# Shaping a minibinder against a STAS domain protein

Our target is a STAS domain-containing protein from Sporolactobacillus: MGKYSVSTSGNDINVVCEGVFTMEDAAGYVEEFKIAAAKVNPATAHLMLDGSGLRVSSQEMVGMLTNIITMYKEMGFNDITMNLGKSAVLNMQIKRLAKEAGLTQFKLI

We start from this minibinder of 91 residues: SEEERERIREAIRILRFMRQTLREFARFIPDDPDPEQDLRDLKELRESAREILLEALAIGPSEEAIRAYFQLKRETEYYIRVAERKIAALQ

Co-folded model of the target and the binder:
Amino acid sequence: MGKYSVSTSGNDINVVCEGVFTMEDAAGYVEEFKIAAAKVNPATAHLMLDGSGLRVSSQEMVGMLTNIITMYKEMGFNDITMNLGKSAVLNMQIKRLAKEAGLTQFKLI
Amino acid sequence: SEEERERIREAIRILRFMRQTLREFARFIPDDPDPEQDLRDLKELRESAREILLEALAIGPSEEAIRAYFQLKRETEYYIRVAERKIAALQ
């Protein structure tokens, strides 16, 4: 099961994600993220995502990651930092997706 | 047991998914400005694949798991060499 939390601090958004997301989990995350995004200026906000507890188990999760990265770009976020732990699969997938989306200030730590 | 066979099948699925992930990522390796990060990720993929195979073989023998691992390992090691050459060229 996927778990997520989204919070704001000033103009910054902090996201924690863990587990294996279903489509329902991803949809719930999108709803919460939109609420938080309304409280900041995306062009200057820092988005930090701690996904060190995420597990990628299917091509469906890659599709969910694609949609979420696209959403960030379309909302105007560009200063994005992610911690995905030691998962080579997650690191490779997110680096590819960020490049395809044109996120110039994306950082993987 | 059926549970044990399913665990081995899951390991095979993960190894195949890792190979597909590598193939998709490999498109970007030639022009990636950070080959040191690429090398770290490739080495971690190799170690993760080895751990998955060993866990599956501890449950029971599987020629399919061995083949999936070997296919992934060969391709991963190829791109490790590519990343190493790029790093050497920067020095």
């Amino acid at each position: 099961m996927g778990k997520y939390s989204v919070s704001t601090s000033g103009n910054d958004i902090n996201v924690v994600c863990e587990g294996v997301f279903t489509m329902e989990d991803a949809a719930g995350y999108v709803e919460e993220f939109k609420i938080a995004a309304a409280k900041v200026n995306p062009a200057t906000a820092h988005l930090m995502l701690d996904g060190s507890g995420l597990r990628v188990s299917s091509q469906e999760m890659v599709g969910m990651l694609t949609n979420i990265i696209t959403m960030y770009k379309e909302m105007g976020f560009n200063d994005i930092t992610m911690n995905l732990g030691k998962s080579a699969v997650l690191n490779m997938q997110i680096k590819r997706l960020a490049k395809e989306a044109g996120l110039t200030q994306f950082k993987l730590i | 047991s059926e549970e044990e066979r399913e665990r081995i099948r899951e390991a095979i699925r993960i190894l195949r998914f890792m190979r597909q992930t590598l193939r998709e990522f490999a498109r970007f390796i030639p022009d990636d400005p950070d080959p040191e990060q690429d090398l770290r990720d490739l080495k971690e993929l190799r170690e993760s694949a080895r751990e998955i195979l060993l866990e599956a073989l501890a449950i029971g023998p599987s020629e399919e798991a061995i083949r999936a691992y070997f296919q992934l390992k060969r391709e991963t090691e190829y791109y490790i060499r590519v990343a190493e050459r790029k790093i050497a060229a920067l020095q």

Let's look at the site. The target offers a nonpolar surface made of Val62, Ala88, Val89 and Met92, along with the charged side chains of Lys86, Lys95, Arg96, Lys99 and Glu100. The binder meets it mainly with its first two helices.

Nothing here has been measured; every structure and outcome is a computed prediction. Each variant is built on, and compared with, the best design so far, which we call the baseline.

## D41K

We begin in binder helix 2 with D41K, which gives a poorer predicted binder. Asp41 hydrogen-bonds to the target's Asn91 and forms a salt bridge with Lys95. Lysine rests against Asn91 and Met92 but makes neither polar interaction. A plausible cost is the positive charge it brings close to Lys95.

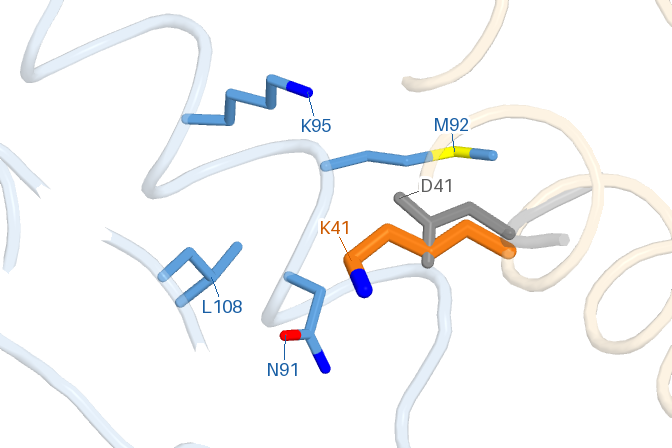
D41K near target Asn91, Met92 and Lys95, with the old side chain gray, the new one orange and target residues blue. Each close-up shows one of several predicted models, with close polar atoms joined by dashes; the discussion ignores those that don't recur across predictions.

## E44K

With E44K, a turn further along, the modelled interaction gets weaker. Glu44 lies against the target's Lys86 and Ala88, whereas lysine only grazes Ala88, and binder Asp41 loses its hydrogen bond to Asn91. Reversing the charge beside a target lysine may be what loosens this edge.

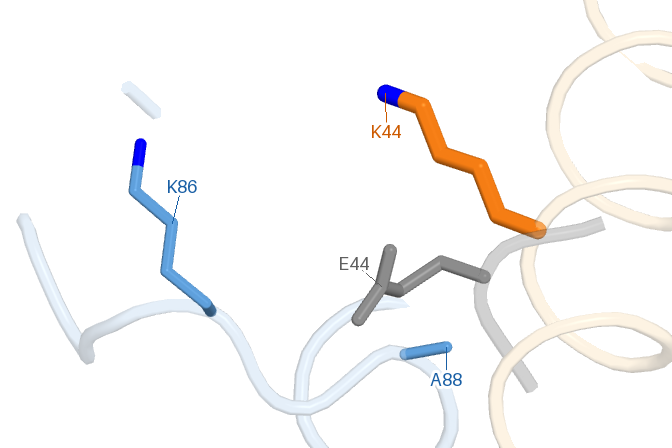
E44K beside target Lys86 and Ala88.

## F17K

Over in helix 1, F17K is predicted to be harmful. The ring of Phe17 nestles among the target's Ser58, Gln59, Val62 and Val89. Lysine gives all that up for a faint touch on Gln93. Presumably a flexible, charged chain is a poor partner for the valines.

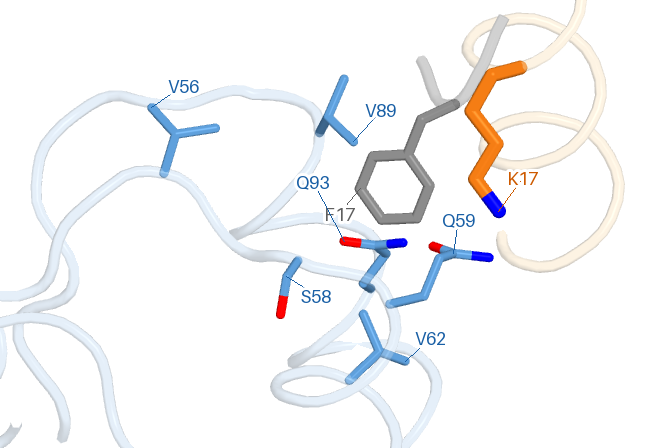
F17K among target Ser58, Gln59, Val62, Val89 and Gln93.

## F28E

Further along helix 1, F28E also yields a poorer predicted binder. Phe28 lies across the target's Arg96, Lys99 and Glu100, whose charged tips sit on hydrocarbon stems that a ring can cover. Glutamate trades this for a salt bridge to Lys99. Meanwhile binder Phe25 leaves target Lys95, binder Arg27 loses its salt bridge to Glu100, and binder Asp41 its hydrogen bond to Asn91. The new charge pair apparently cannot repay those losses.

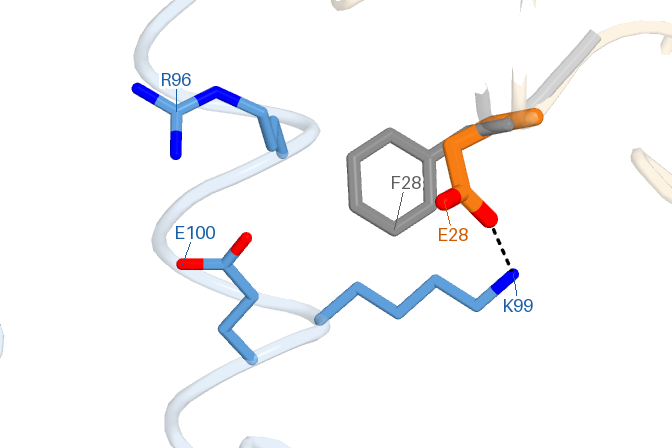
F28E against target Arg96, Lys99 and Glu100.

## F17N

Back at position 17, F17N makes a far poorer predicted binder. Where the ring reaches the target's valines, the small, polar asparagine finds no lasting contact. The effect also spreads: binder Thr21 loses its packing against target Met92 and its hydrogen bond to Gln93, and binder Asp41 its hydrogen bond to Asn91. This suggests that the ring helps seat other parts of the interface.

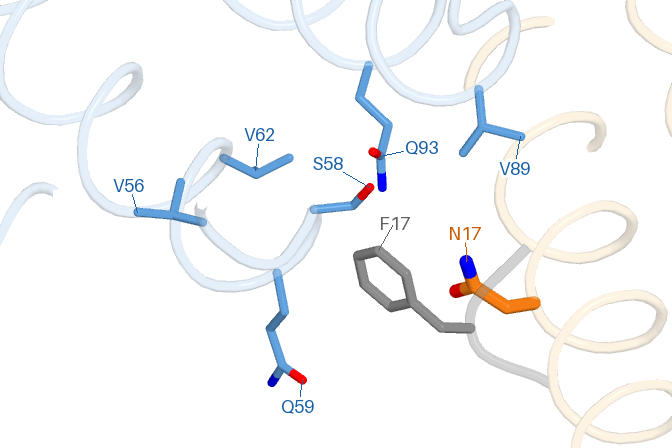
F17N among target Ser58, Gln59, Val62 and Val89.

## P33V

Now to the loop between the two helices, where P33V is predicted to be helpful. Neither proline nor valine keeps in contact with the target, so the contacts don't explain the gain. Replacing proline frees the backbone and might let the loop settle differently, but that is a guess. We carry Val33 forward in the new baseline.

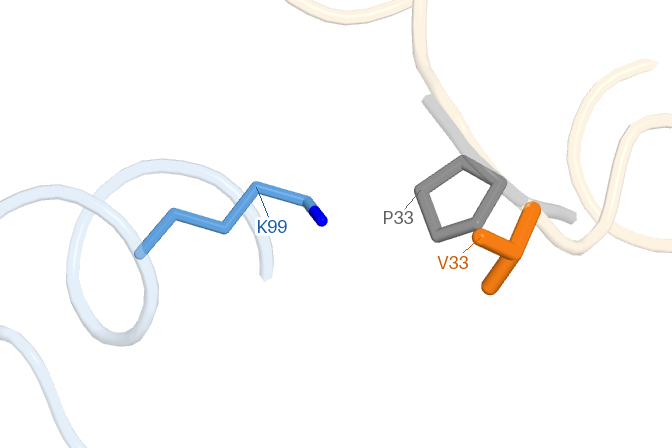
P33V in the binder's loop, shown with target Lys99.

## F25M

When we make F25M in helix 1, the modelled interaction weakens. Phe25 presses on both Met92 and Lys95 of the target, and methionine keeps only Met92. Helix 2 feels it too: binder Leu42 comes off Met92, while binder Glu44 and Leu45 come off Ala88. Being nonpolar seems insufficient here, and the broad, rigid ring may help position both helices.

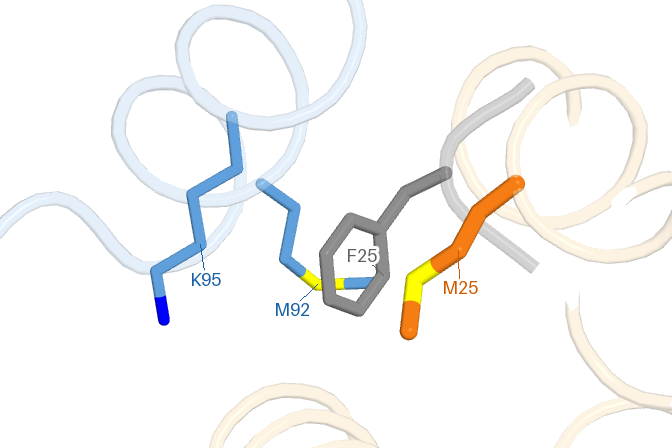
F25M next to target Met92 and Lys95.

## F17T

Next comes F17T, which is predicted to be very harmful. In this baseline, Phe17 touches the target's Val56 as well as Ser58, Gln59, Val62 and Val89. With threonine, the binder cannot be placed reliably, so we have no new contacts to read. A short, partly polar side chain probably cannot fill the space that the ring occupies.

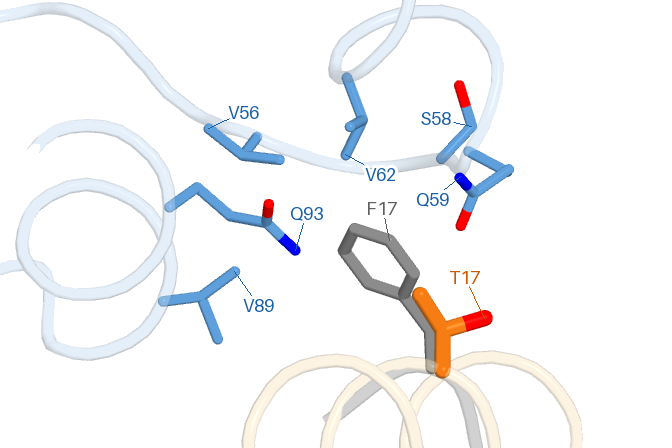
F17T laid onto the baseline's pose, near target Val56, Ser58, Gln59, Val62 and Val89.

## F17R/E24T

The double mutation F17R/E24T, both in helix 1, gives a much poorer predicted binder. It takes the ring away from the target's valines and removes binder Glu24, which lies along target Arg96 and forms a salt bridge with it. Again the binder's placement is uncertain. We cannot divide the blame between the mutations, although the other results at position 17 make arginine a natural suspect.

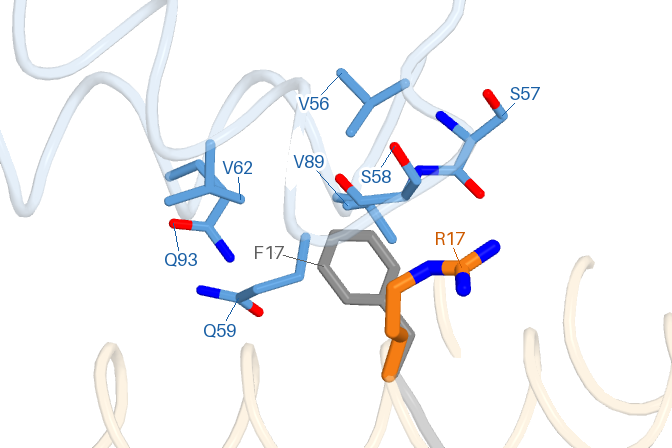
F17R from the double variant, laid onto the baseline's pose near target Val56, Gln59, Val62 and Val89.

## F28L/E44D

With F28L/E44D, one mutation in each helix, the modelled interaction gets weaker. Leucine at 28 still rests on the target's Arg96 and Lys99, as phenylalanine does in this baseline. At 44, glutamate sits against target Ala88, which the shorter aspartate hardly reaches. Both side chains shrink, so less surface may be covered, but either mutation could be responsible.

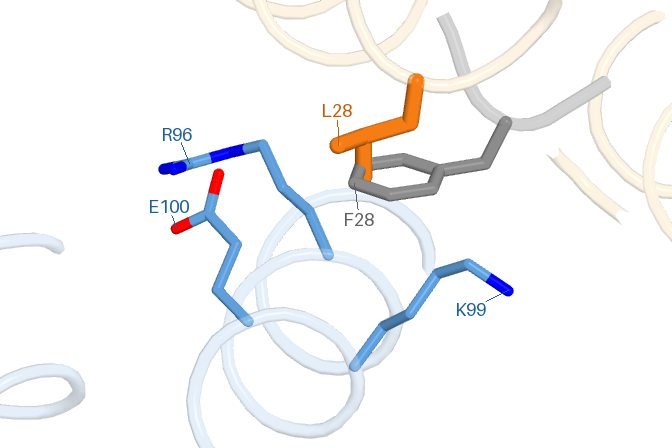
F28L from the double variant, beside target Arg96, Lys99 and Glu100.

## R19L/D32S

R19L/D32S pairs a mutation in helix 1 with one in the loop, and it is a better predicted binder. Position 19 has no persistent contact with the target before or after. Asp32 has a salt bridge to target Lys95, which serine gives up with nothing in return. These contacts don't account for the improvement, and we cannot credit either mutation alone. Leu19 and Ser32 both join Val33 in the baseline.

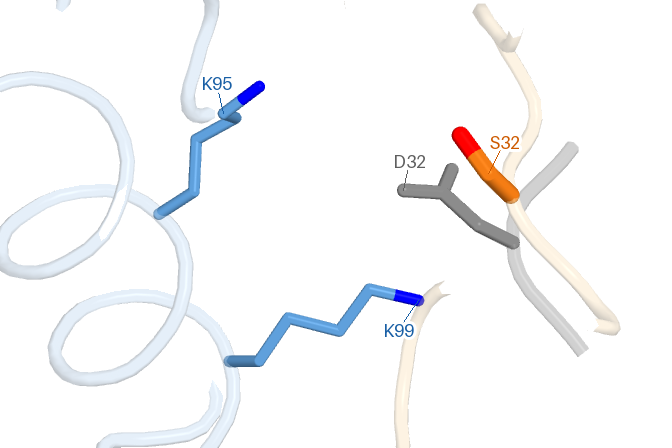
D32S from the double variant, shown with target Lys95 and Lys99.

## R27Y

Returning to helix 1 with R27Y, we see the modelled interaction get much weaker. Arg27 forms a salt bridge with the target's Glu100, while tyrosine finds no stable partner. A hydrogen bond that the baseline makes from binder Gln37 to target Lys95 disappears as well. A long, positive side chain seems better suited to this acidic spot than a bulky, neutral ring.

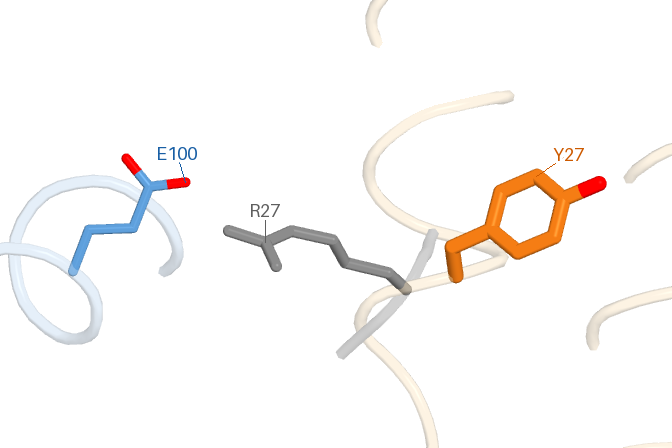
R27Y opposite target Glu100.

## F28H

Next door, F28H is predicted to do considerable harm. Phenylalanine leans on the target's Arg96 and Lys99, but histidine merely brushes Arg96 and Glu100. Binder Met18 gains a contact with target Val89, yet binder Phe25 and Gln37 lose their packing and hydrogen bond, respectively, with Lys95, and the salt bridge from binder Arg27 to Glu100 breaks. So not every ring will do: histidine is perhaps too small and polar to cover those stems.

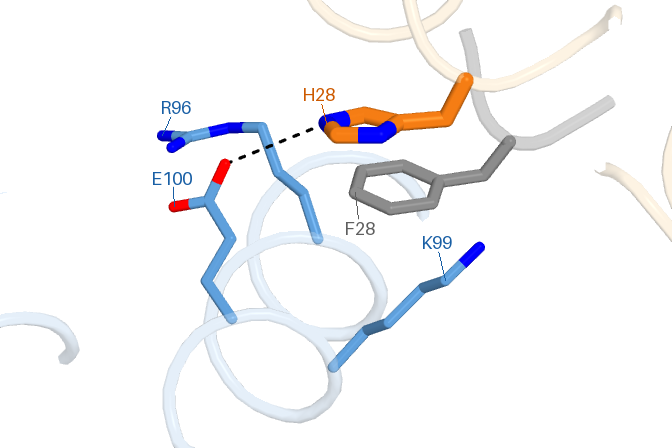
F28H against target Arg96, Lys99 and Glu100.

## F25E

F25E produces a far poorer predicted binder. Instead of covering the target's Met92 and Lys95, glutamate hydrogen-bonds to Gln93 and pairs with Arg96. The interface rearranges around it. Binder Met18 and Leu45 reach target Val89, and binder Glu24 bonds to Gln93, but binder Phe17 leaves Val89, and binder Thr21 loses its Met92 contact and its hydrogen bond to Gln93. Notice that new contacts need not mean progress: here they seem to come at the expense of the central packing.

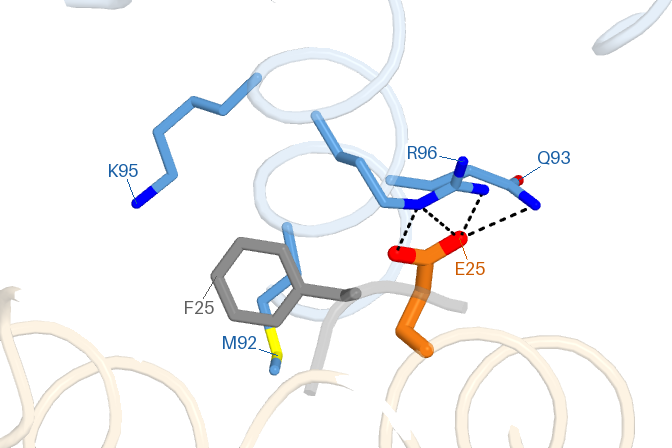
F25E among target Met92, Gln93, Lys95 and Arg96.

## D41L

Back in helix 2, with D41L, the modelled interaction gets stronger. Leucine gives up aspartate's hydrogen bond to target Asn91 and its salt bridge to Lys95, but stays against Asn91 and adds Met92. Elsewhere, binder Arg13 gains a hydrogen bond to the backbone of target Ser57.

Recall that lysine here, on an earlier baseline, touches the same residues and fares worse. The likely difference is that leucine extends the nonpolar cover over Met92 without bringing a positive charge near Lys95. Leu41 enters the baseline.

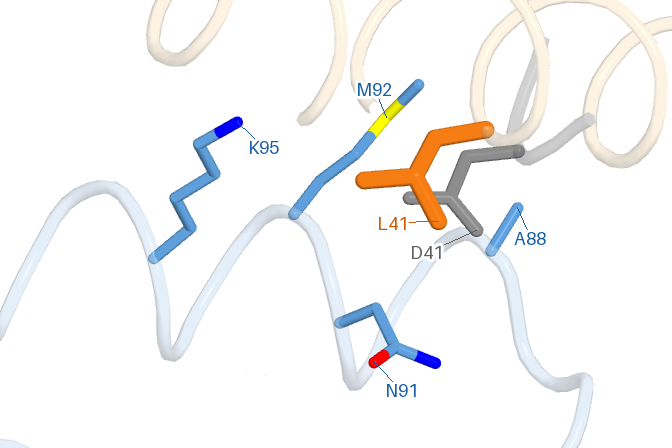
D41L near target Ala88, Asn91, Met92 and Lys95.

## Q20L/E24Q

In helix 1, Q20L/E24Q is predicted to be harmless, with no clear benefit. Gln20 hydrogen-bonds to the target's Gln59, which leucine only skims. At 24, glutamine loses the salt bridge to target Arg96 but still lies along it, and adds a hydrogen bond to Gln93. The changes may offset each other, or each may matter little. We keep Gln20 and Glu24.

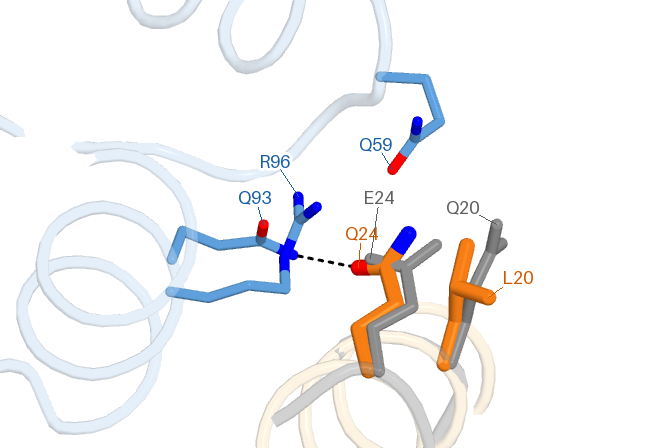
Q20L and E24Q with target Gln59, Gln93 and Arg96.

## F28M

F28M leaves the modelled interaction about the same. In this baseline Phe28 covers the target's Arg96, Lys99 and Glu100, and methionine covers Lys95, Arg96 and Lys99. Binder Met18 picks up target Val89, while binder Gln20 loses its hydrogen bond to Gln59. A long, flexible, nonpolar chain can apparently follow these stems about as well as the ring. The baseline retains Phe28.

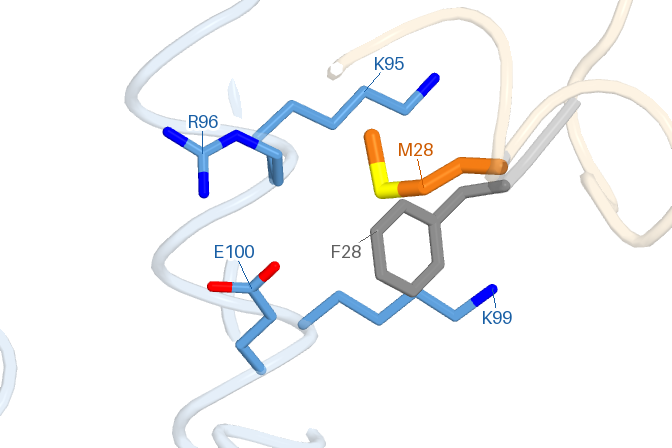
F28M beside target Lys95, Arg96, Lys99 and Glu100.

## R19L/D32S/P33V/D41L

Our best design overall carries R19L/D32S/P33V/D41L. It is a far better predicted binder than the starting design, and its interface is modelled with confidence.

Here is its sequence: SEEERERIREAIRILRFMLQTLREFARFIPDSVDPEQDLRLLKELRESAREILLEALAIGPSEEAIRAYFQLKRETEYYIRVAERKIAALQ

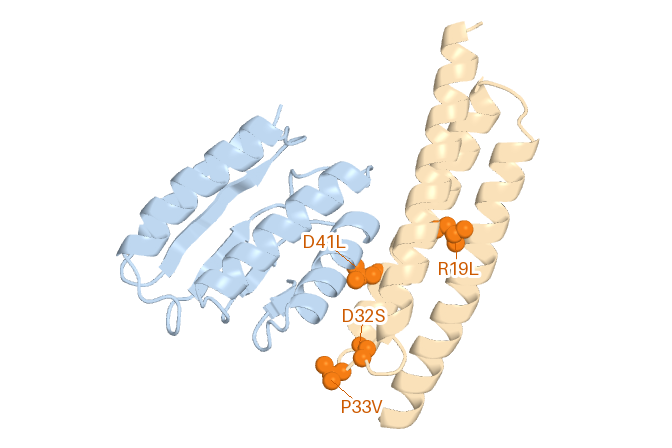
The whole final complex, with the target pale blue, the binder pale orange and the side chains that differ from the start as orange spheres.

So what does this target want? The predictions favor a row of large nonpolar side chains on binder helix 1. Phe17 sits among the target's Val56, Val62 and Val89, and every polar or charged replacement we see fares worse. Phe25 covers target Met92 and Lys95, where even methionine falls short. Position 28 favors phenylalanine or methionine over the stems of Arg96 and Lys99. Between the rings, binder Thr21 touches Val89 and Met92 and hydrogen-bonds to Gln93.

On helix 2, the predictions favor leucine at 41, joining binder Leu42 and Leu45 around target Met92, with Glu44 against Ala88. Polar contacts line the rim: binder Arg13, Gln20 and Glu24 meet target Ser57, Gln59 and Arg96, respectively, while binder Gln37 and Asp38 engage Lys95. Arginine is much preferred to tyrosine at 27, although its salt bridge is absent from the final model. Val33 and the Leu19/Ser32 pair are favored too, for reasons the contacts do not reveal.

The predictions argue against lysine at 41 or 44, near the target's own lysines, and against polar or charged side chains at 17, 25 or 28, even when they offer a new salt bridge.